The target was an M15 family metallopeptidase from Pseudomonas.

Target sequence: MKDDKGEIERYFQQLGISRSIIEEKKLSLWLPPDELMEIKGKEAGRCYLLDSNAAQAWLDMQEAANKAGVQLYAISTYRSISYQADIIKRKLKLGQEMKDILKVSAPPGYSEHHSGRAIDIGTPGYTDLEVEFELSGAFKWLSRHASDFNFTLSFPRNNVHGYSYEPWHWLFS

Starting minibinder: SEESEIRSRLQRLLRKVRKNSSEAKELMDQMSPAEMEALLELYEEYQKKKKKGGKKGKKKDDPEEEQVLREMVSEITDRT

Backbone model:
């Protein structure tokens, strides 16, 4: 077993993240699954990994949407703890303040993407990772049907975690 | 100009990463804030050209560069 909790503690110290935000934002620890399965995503040649059960549910959901004339693609799937730490490090280097960073980025260890069960979803004609996705036929379809495949929207407007609205971010349970 | 020099260094960096992807992480860690801003601007330019139906001798020449650019940009722009 890898020392993921020790790694997370070191990143919190390195990045200057207060552990008090875990309770304040009601964050849950997400540890990597034992096995990951590769799926196809938006970019050919990029590796997209999901938990095996999430991968099958995603493929089934993607097929169902396609039969209804809706194209869905994966923008981002599994992320390592170090990858999430790097996101925050890069934003700090650009001069962003931690309080603002944490409105749009989970701390290392606390992103749902670590579980391999979260997918950022896109559709042709709409910019990736932007709120305009909610205007798409894809978002309308997901709102009506994603629960049939055990996917739920993690970060609606005014979510308890204090994150900005993320219409693209869906979690398999 | 300083912006032109930064842009030129960024273009050389992207070519190195394309030729040797094992160094990409280290090269990202060494980027200055100005180089990261230039990277984001370059990505926006690629996205704009794709939306306008793409005048694309460059696009034909650089599929691997576009992939490298997207991967580097995602470490700055990915969300929760």
């Amino acid at each position: 077993m890898k020392d993921d909790k020790g790694e997370i503690e070191r990143y919190f110290q390195q990045l200057g993240i207060s552990r008090s935000i875990i309770e304040e934002k009601k964050l849950s620890l997400w540890l990597p699954p034992d096995e990951l399965m590769e799926i196809k995503g938006k970019e050919a040649g990029r590796c997209y990994l999901l938990d095996s059960n999430a991968a099958q549910a995603w493929l089934d959901m993607q097929e169902a949407a396609n039969k209804a004339g809706v194209q869905l693609y994966a923008i981002s799937t599994y992320r390592s703890i170090s990858y999430q730490a790097d996101i925050i490090k890069r934003k700090l280097k650009l001069g962003q303040e931690m309080k603002d960073i944490l409105k749009v980025s989970a701390p290392p260890g606390y992103s749902e993407h670590h579980s391999g069960r979260a997918i950022d979803i896109g559709t042709p004609g709409y910019t990736d990772l932007e709120v305009e996705f909610e205007l798409s036929g894809a978002f309308k379809w997901l709102s009506r049907h994603a629960s049939d495949f055990n996917f739920t929207l993690s970060f609606p407007r005014n979510n308890v975690h204090g994150y900005s609205y993320e219409p693209w971010h869906w979690l398999f349970s | 100009s300083e912006e032109s020099e930064i842009r030129s260094r960024l273009q050389r960096l992207l070519r190195k990463v394309r030729k040797n992807s094992s160094e990409a992480k280290e090269l990202m860690d060494q980027m200055s804030p100005a180089e990261m801003e230039a990277l984001l601007e370059l990505y926006e330019e690629y996205q704009k050209k794709k939306k306008k139906g793409g005048k694309k001798g460059k696009k034909k020449d650089d599929p691997e560069e576009e992939q490298v650019l997207r991967e580097m940009v995602s470490e700055i722009t990915d969300r929760t």

All structures and outcomes described here were computed, and none was measured in an experiment.

Mutant 1, Asp29→Asn/Pro33→Glu, came out far behind the starting design in the prediction. Binder Asp29, in helix 2, had formed salt bridges with target Lys89 and Arg90, while Pro33 in helix 3 only grazed target Lys93 and Leu94. The mutant could not be placed reliably on the target. Losing the negative charge may have mattered, as may losing a rigid proline near the start of a helix. The starting design remained the reference.

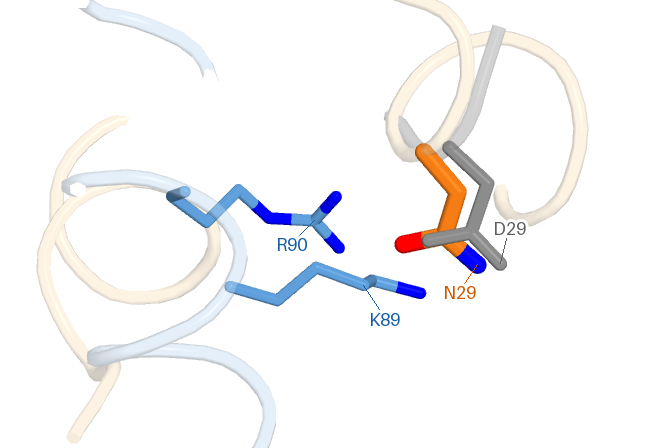
Asp29→Asn laid onto the starting pose near target Lys89 and Arg90, with the old side chain gray, the new one orange and target residues blue. Dashes in these pictures mark polar contacts in a single prediction; a bond that most other predictions lack is treated as absent in the text.

Mutant 2, Met28→Leu/Glu75→Gln, was expected to enhance affinity greatly. Binder Glu75, in helix 4, had paired with target Arg90 but also sat near the like charge of Asp86. Gln75 still packed on target Tyr83 and traded the salt bridge for a hydrogen bond from its backbone to Arg90. Leu28 in helix 2 kept methionine's packing on Arg90 without its backbone hydrogen bond. Relief of the repulsion may have outweighed these losses and those of the binder's Asp29 and Ser74 bonds to target Lys89 and Tyr83, though neither substitution was tested alone. This became the reference.

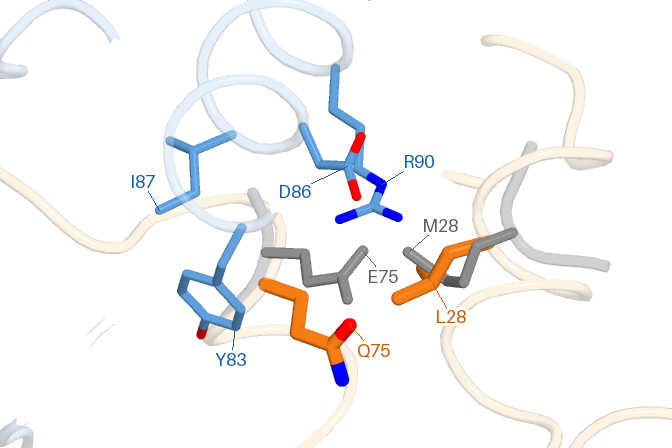
Glu75→Gln and Met28→Leu with target Tyr83, Asp86, Ile87 and Arg90.

Mutant 3, Glu37→Gln/Arg79→Pro, finished about level with the reference in the prediction. Binder position 37 stayed at the fringe of target Leu94. In the binder's C-terminal tail, Arg79 had made a salt bridge with target Glu130 and hydrogen bonds to Gln84 and the Leu129 backbone. Proline gave these up, packed on Leu129 and Trp168, and kept a backbone hydrogen bond to the target's own Arg79. Nonpolar packing may have offset the lost polar contacts. The reference was retained.

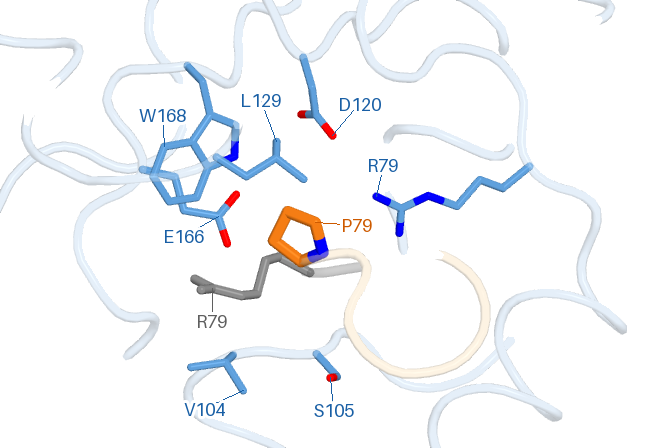
Binder Arg79→Pro with target Arg79, Leu129, Glu166 and Trp168.

For mutant 4, Arg70→Ile/Arg79→Lys, a large reduction in affinity was expected, and the model found no dependable binding mode. Binder Arg70 in helix 4 had formed a salt bridge with target Glu43, which isoleucine could not replace. Lysine kept the charge at binder position 79 but lacked arginine's broad hydrogen-bonding group. Either change could have contributed, and neither was kept.

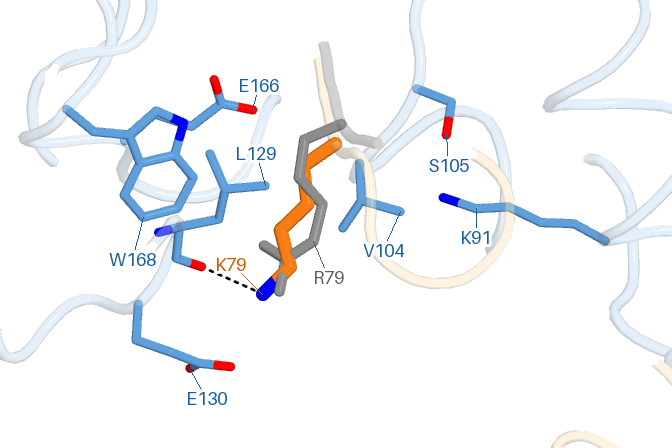
Binder Arg79→Lys with target Leu129, Glu130 and Trp168.

Mutant 5, Gln67→Glu/Glu71→Tyr/Asp78→Glu, fell far behind in the prediction, with its placement unresolved. The substitutions put an acid near target Glu43, removed the binder's Glu71 salt bridge to target Arg46, and lengthened a tail residue that had hydrogen-bonded to target Tyr83 and packed on Arg79 and Ile87. Each was a plausible cost, but their effects could not be separated.

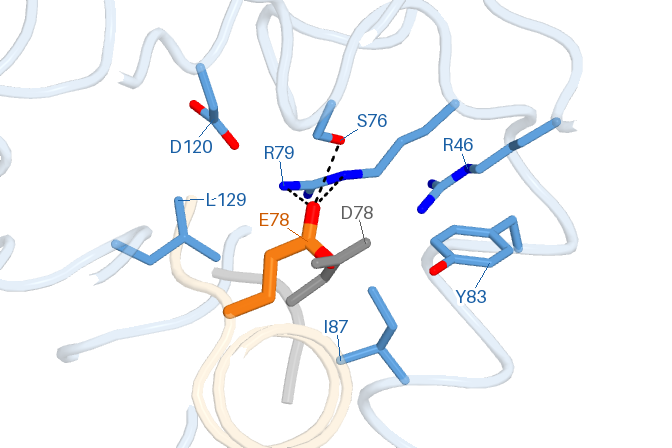
Asp78→Glu with target Arg79, Tyr83 and Ile87.

With Gln75→Tyr/Arg79→Ser/Thr80→Asn, mutant 6 was expected to reduce affinity sharply and gave no trustworthy complex. The binder's terminal Thr80 had been extensively engaged, hydrogen-bonding to target Val104, Ser111 and Glu166 and packing on Ala106, Phe155 and Tyr163. Asparagine offered less nonpolar surface for that pocket, serine offered little to target Trp168, and tyrosine may have been too bulky beside target Tyr83.

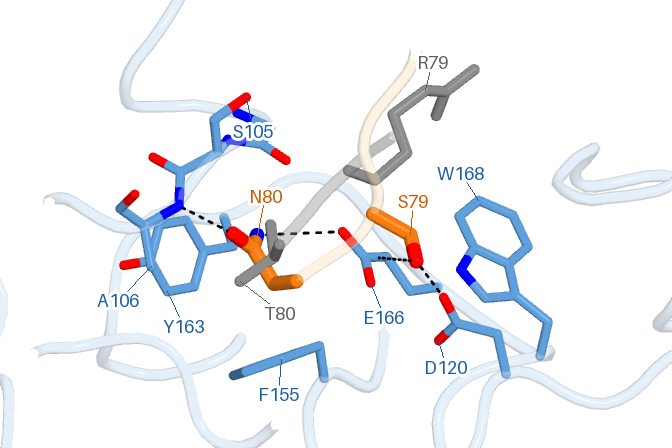
Thr80→Asn and Arg79→Ser with target Val104, Phe155, Tyr163, Glu166 and Trp168.

Mutant 7, Met36→Gln/Gln67→Tyr/Gln75→Met, also landed far behind in the prediction. Binder Met36 in helix 3 had rested on target Arg90, Lys93 and Leu94, where long side chains provided a nonpolar surface probably less suited to glutamine. The other changes put a ring at the interface edge and removed the amide beside target Tyr83. With no reliable pose, the cause remained open.

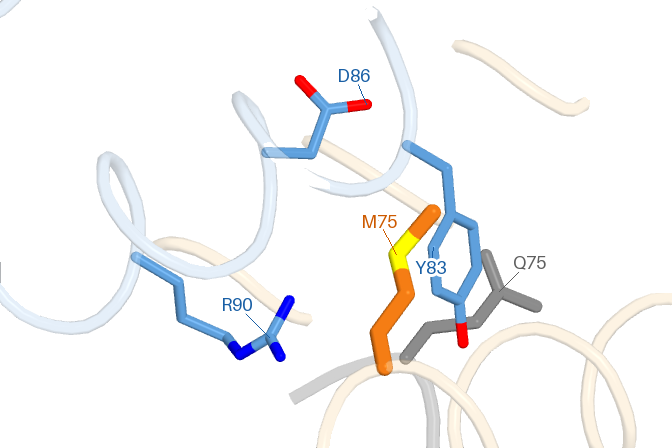
Gln75→Met with target Tyr83, Asp86 and Arg90.

Mutant 8, Lys25→Gly/Gln30→Lys/Arg79→Pro, was expected to lower affinity substantially, and its docking was uncertain. Glycine removed the binder's Lys25 salt bridge to target Asp86 and could have loosened helix 2, while Lys30 brought positive charge near target Lys93. Since Pro79 had been tolerated in mutant 3, the helix 2 changes were the likelier causes.

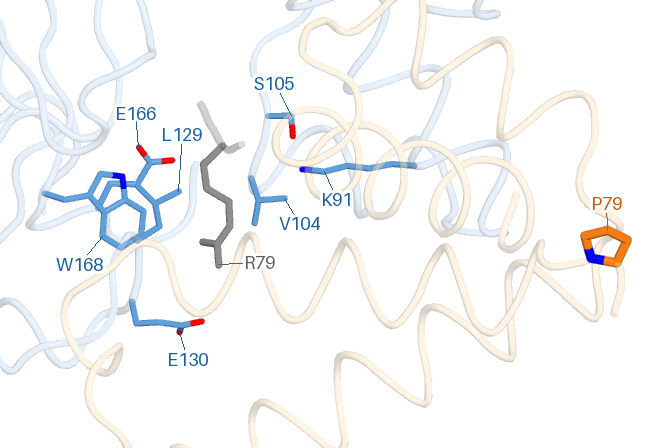
Binder Arg79→Pro laid onto the reference pose near target Leu129, Glu130 and Trp168.

The prediction put mutant 9, Lys25→Arg/Leu40→Ala, far behind the reference. Binder Arg25 kept both the salt bridge to target Asp86 and the unfavorable proximity to Arg90, and Ala40 lost a marginal contact with target Leu94. Elsewhere, binder Asp29 regained its bridge to target Lys89, while Pro33 and Gln75 lost contacts with target Lys93 and Arg90. These mixed shifts did not explain so large a drop, although Leu40 may have supported the binder's own fold.

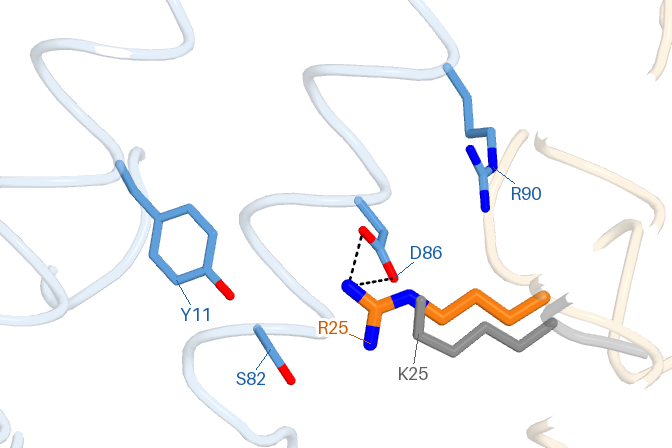
Lys25→Arg with target Ser82, Asp86 and Arg90.

Mutant 10, Asp78→Ser/Arg79→Lys, was expected to reduce affinity. Binder Ser78 still touched target Ile87 and Lys91 but lost the hydrogen bond to Tyr83 and the packing on target Arg79. Binder Lys79 stayed against target Trp168 yet no longer engaged Gln84, Leu129 or Glu130. Preserving the charge had not preserved the contacts, and the sparser tail interface probably accounted for the decline.

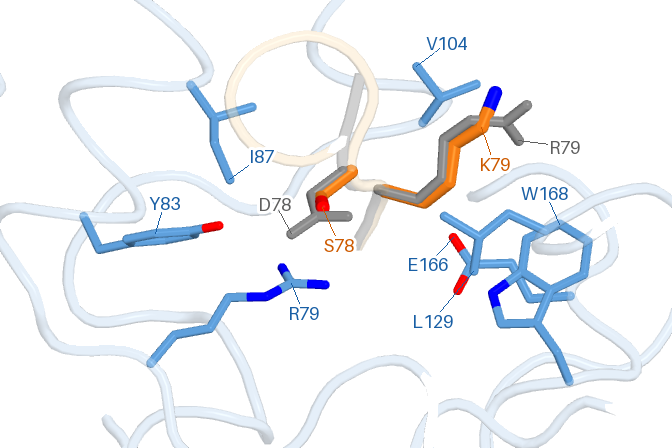
Arg79→Lys and Asp78→Ser with target Arg79, Tyr83, Ile87, Leu129 and Trp168.

Mutant 11, Leu28→Val/Glu71→Gly/Ile76→Phe, trailed by a wide margin in the prediction. Binder Val28 and Phe76 both still packed on target Arg90, but Gly71 lost the bridge to target Arg46, and binder Gln75 came off target Tyr83. New salt bridges from binder Lys51 and Arg70 to target Glu132 and Asp128 did not compensate. Glycine may also have destabilized helix 4.

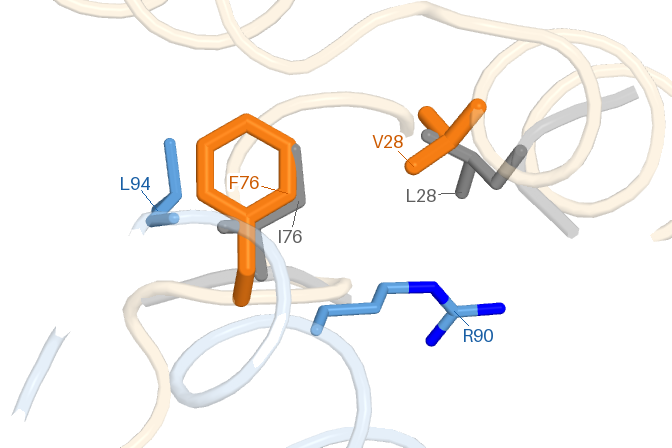
Ile76→Phe and Leu28→Val with target Arg90 and Leu94.

A steep loss of affinity was expected for mutant 12, Gln75→Tyr/Thr80→Ile, which had no convincing pose. Isoleucine removed the hydroxyl from the binder's terminal residue, and tyrosine replaced the glutamine packed on target Tyr83. Tyr75 had also appeared in mutant 6, making it a suspect, though not a proven cause.

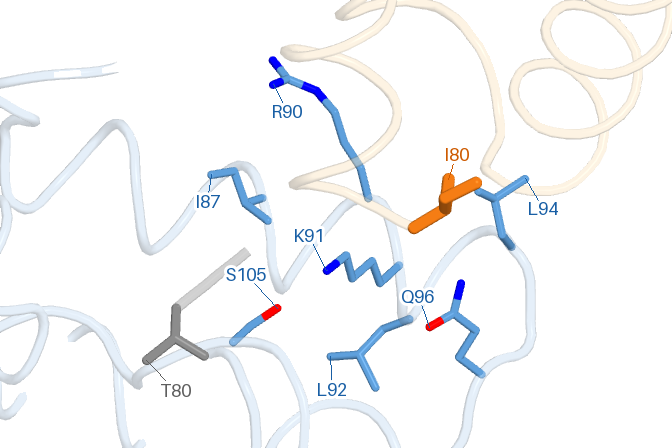
Thr80→Ile laid onto the reference pose, with target Ile87, Arg90, Lys91 and Ser105.

Mutant 13, Leu40→Gln/Glu71→Pro, came out behind in the prediction. Binder Gln40 remained peripheral to target Leu94, and Pro71 only brushed target Arg46. The extra salt bridges seen in mutant 11 reappeared, and binder Arg79 gained packing on target Val104. These gains apparently did not make up for losing the Arg46 bridge, putting proline within helix 4 or making position 40 polar.

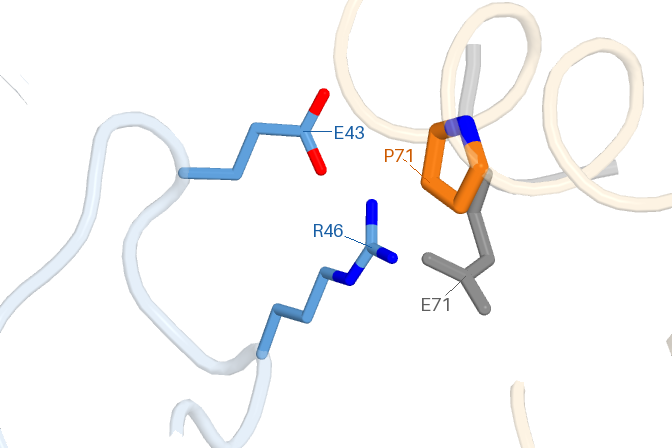
Glu71→Pro with target Glu43 and Arg46.

Mutant 14, Asp29→Tyr/Glu37→Leu/Thr80→Gln, was expected to weaken binding greatly and could not be docked with confidence. As in mutant 1, the binder lost the acid that paired with target Arg90. As in mutant 6, an amide replaced the threonine that had rested against target Phe155 and Tyr163. Both may have hurt, while the effect of Leu37 near target Leu94 was unclear. Mutant 2 remained the reference.

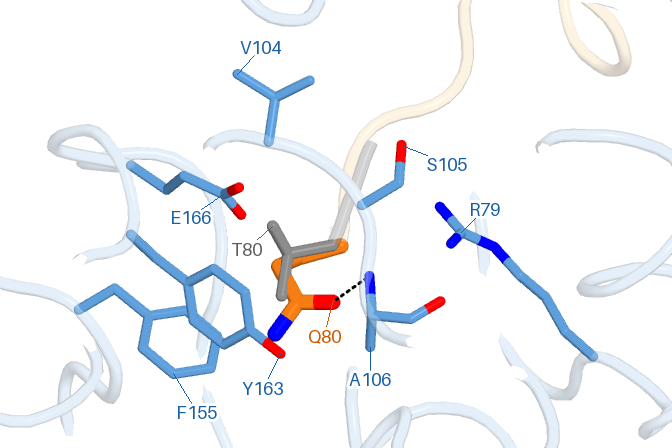
Thr80→Gln with target Val104, Phe155, Tyr163 and Glu166.

Mutant 15, Ser21→Pro/Arg79→Pro/Thr80→Ile, came out ahead in the prediction and became the reference. Binder Pro21 made no lasting target contact, and Pro79 again packed on target Leu129 and Trp168. Ile80 lost threonine's side-chain hydrogen bonds and its Ala106 contact, but packed on target Val104, Phe155, Tyr163 and Glu166. Its backbone still bonded to Val104, Ser111 and Glu166 and now also reached target Arg79. Binder Arg70 and Asp78 lost some packing.

The pocket thus seemed to accept a branched hydrophobic residue while holding the tail by its backbone, with proline perhaps stiffening the approach. No single substitution could be credited, but the contrast with mutant 12 suggested that Ile80 either needed its new partners or had been masked there by Tyr75.

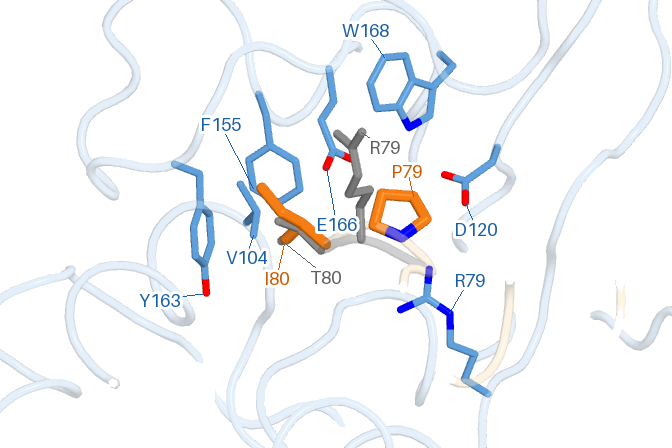
Thr80→Ile and Arg79→Pro with target Arg79, Val104, Phe155, Tyr163, Glu166 and Trp168.

Mutant 16, Arg15→Ala/Val68→Thr/Ser74→Leu, was expected to leave affinity essentially unchanged. Binder positions 15 and 68 had no persistent target contact before or after. Leu74 merely skimmed target Arg46, Tyr83, Ile87 and Leu129, so its added bulk apparently achieved little. Binder Asp78 regained packing on target Arg79 but approached the like charge of Asp120. These substitutions were not carried forward.

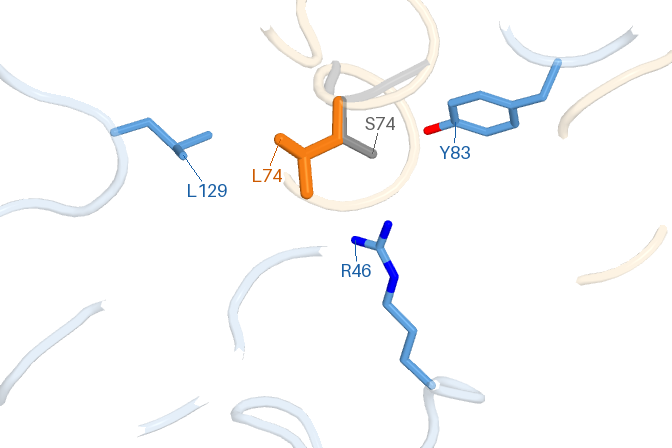
Ser74→Leu with target Arg46, Tyr83 and Leu129.

The best design overall was mutant 15, carrying Ser21→Pro/Met28→Leu/Glu75→Gln/Arg79→Pro/Thr80→Ile. It came out far ahead of the start in the prediction, with a confidently modelled interface.

Final sequence: SEESEIRSRLQRLLRKVRKNPSEAKELLDQMSPAEMEALLELYEEYQKKKKKGGKKGKKKDDPEEEQVLREMVSQITDPI

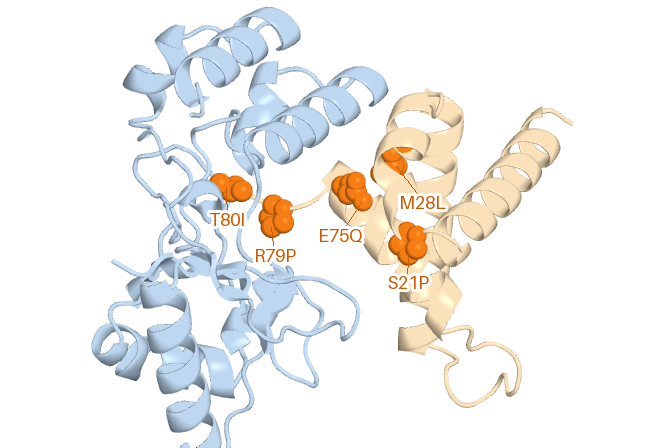
The final complex, with the target pale blue, the binder pale orange and side chains that differ from the start as orange spheres.

The predictions favored a binder whose tail was held by backbone hydrogen bonds, with Ile80 against target Val104, Phe155 and Tyr163, Pro79 on Leu129 and Trp168, and Asp78 bonded to Tyr83. Around target Arg90, Lys93 and Leu94, they favored nonpolar packing from binder Leu28, Met36 and Ile76, with neutral Gln75 near target Tyr83 and Asp86. Complementary charges completed the interface, pairing binder Lys25, Asp29, Arg70 and Glu71 with target Asp86, Arg90, Glu43 and Arg46, respectively.

The changes to avoid, all inferred from combined substitutions, were removing those charges, putting glycine or proline at position 71, replacing Leu40, and using tyrosine or methionine at 75, lysine at 79 or an amide side chain at 80.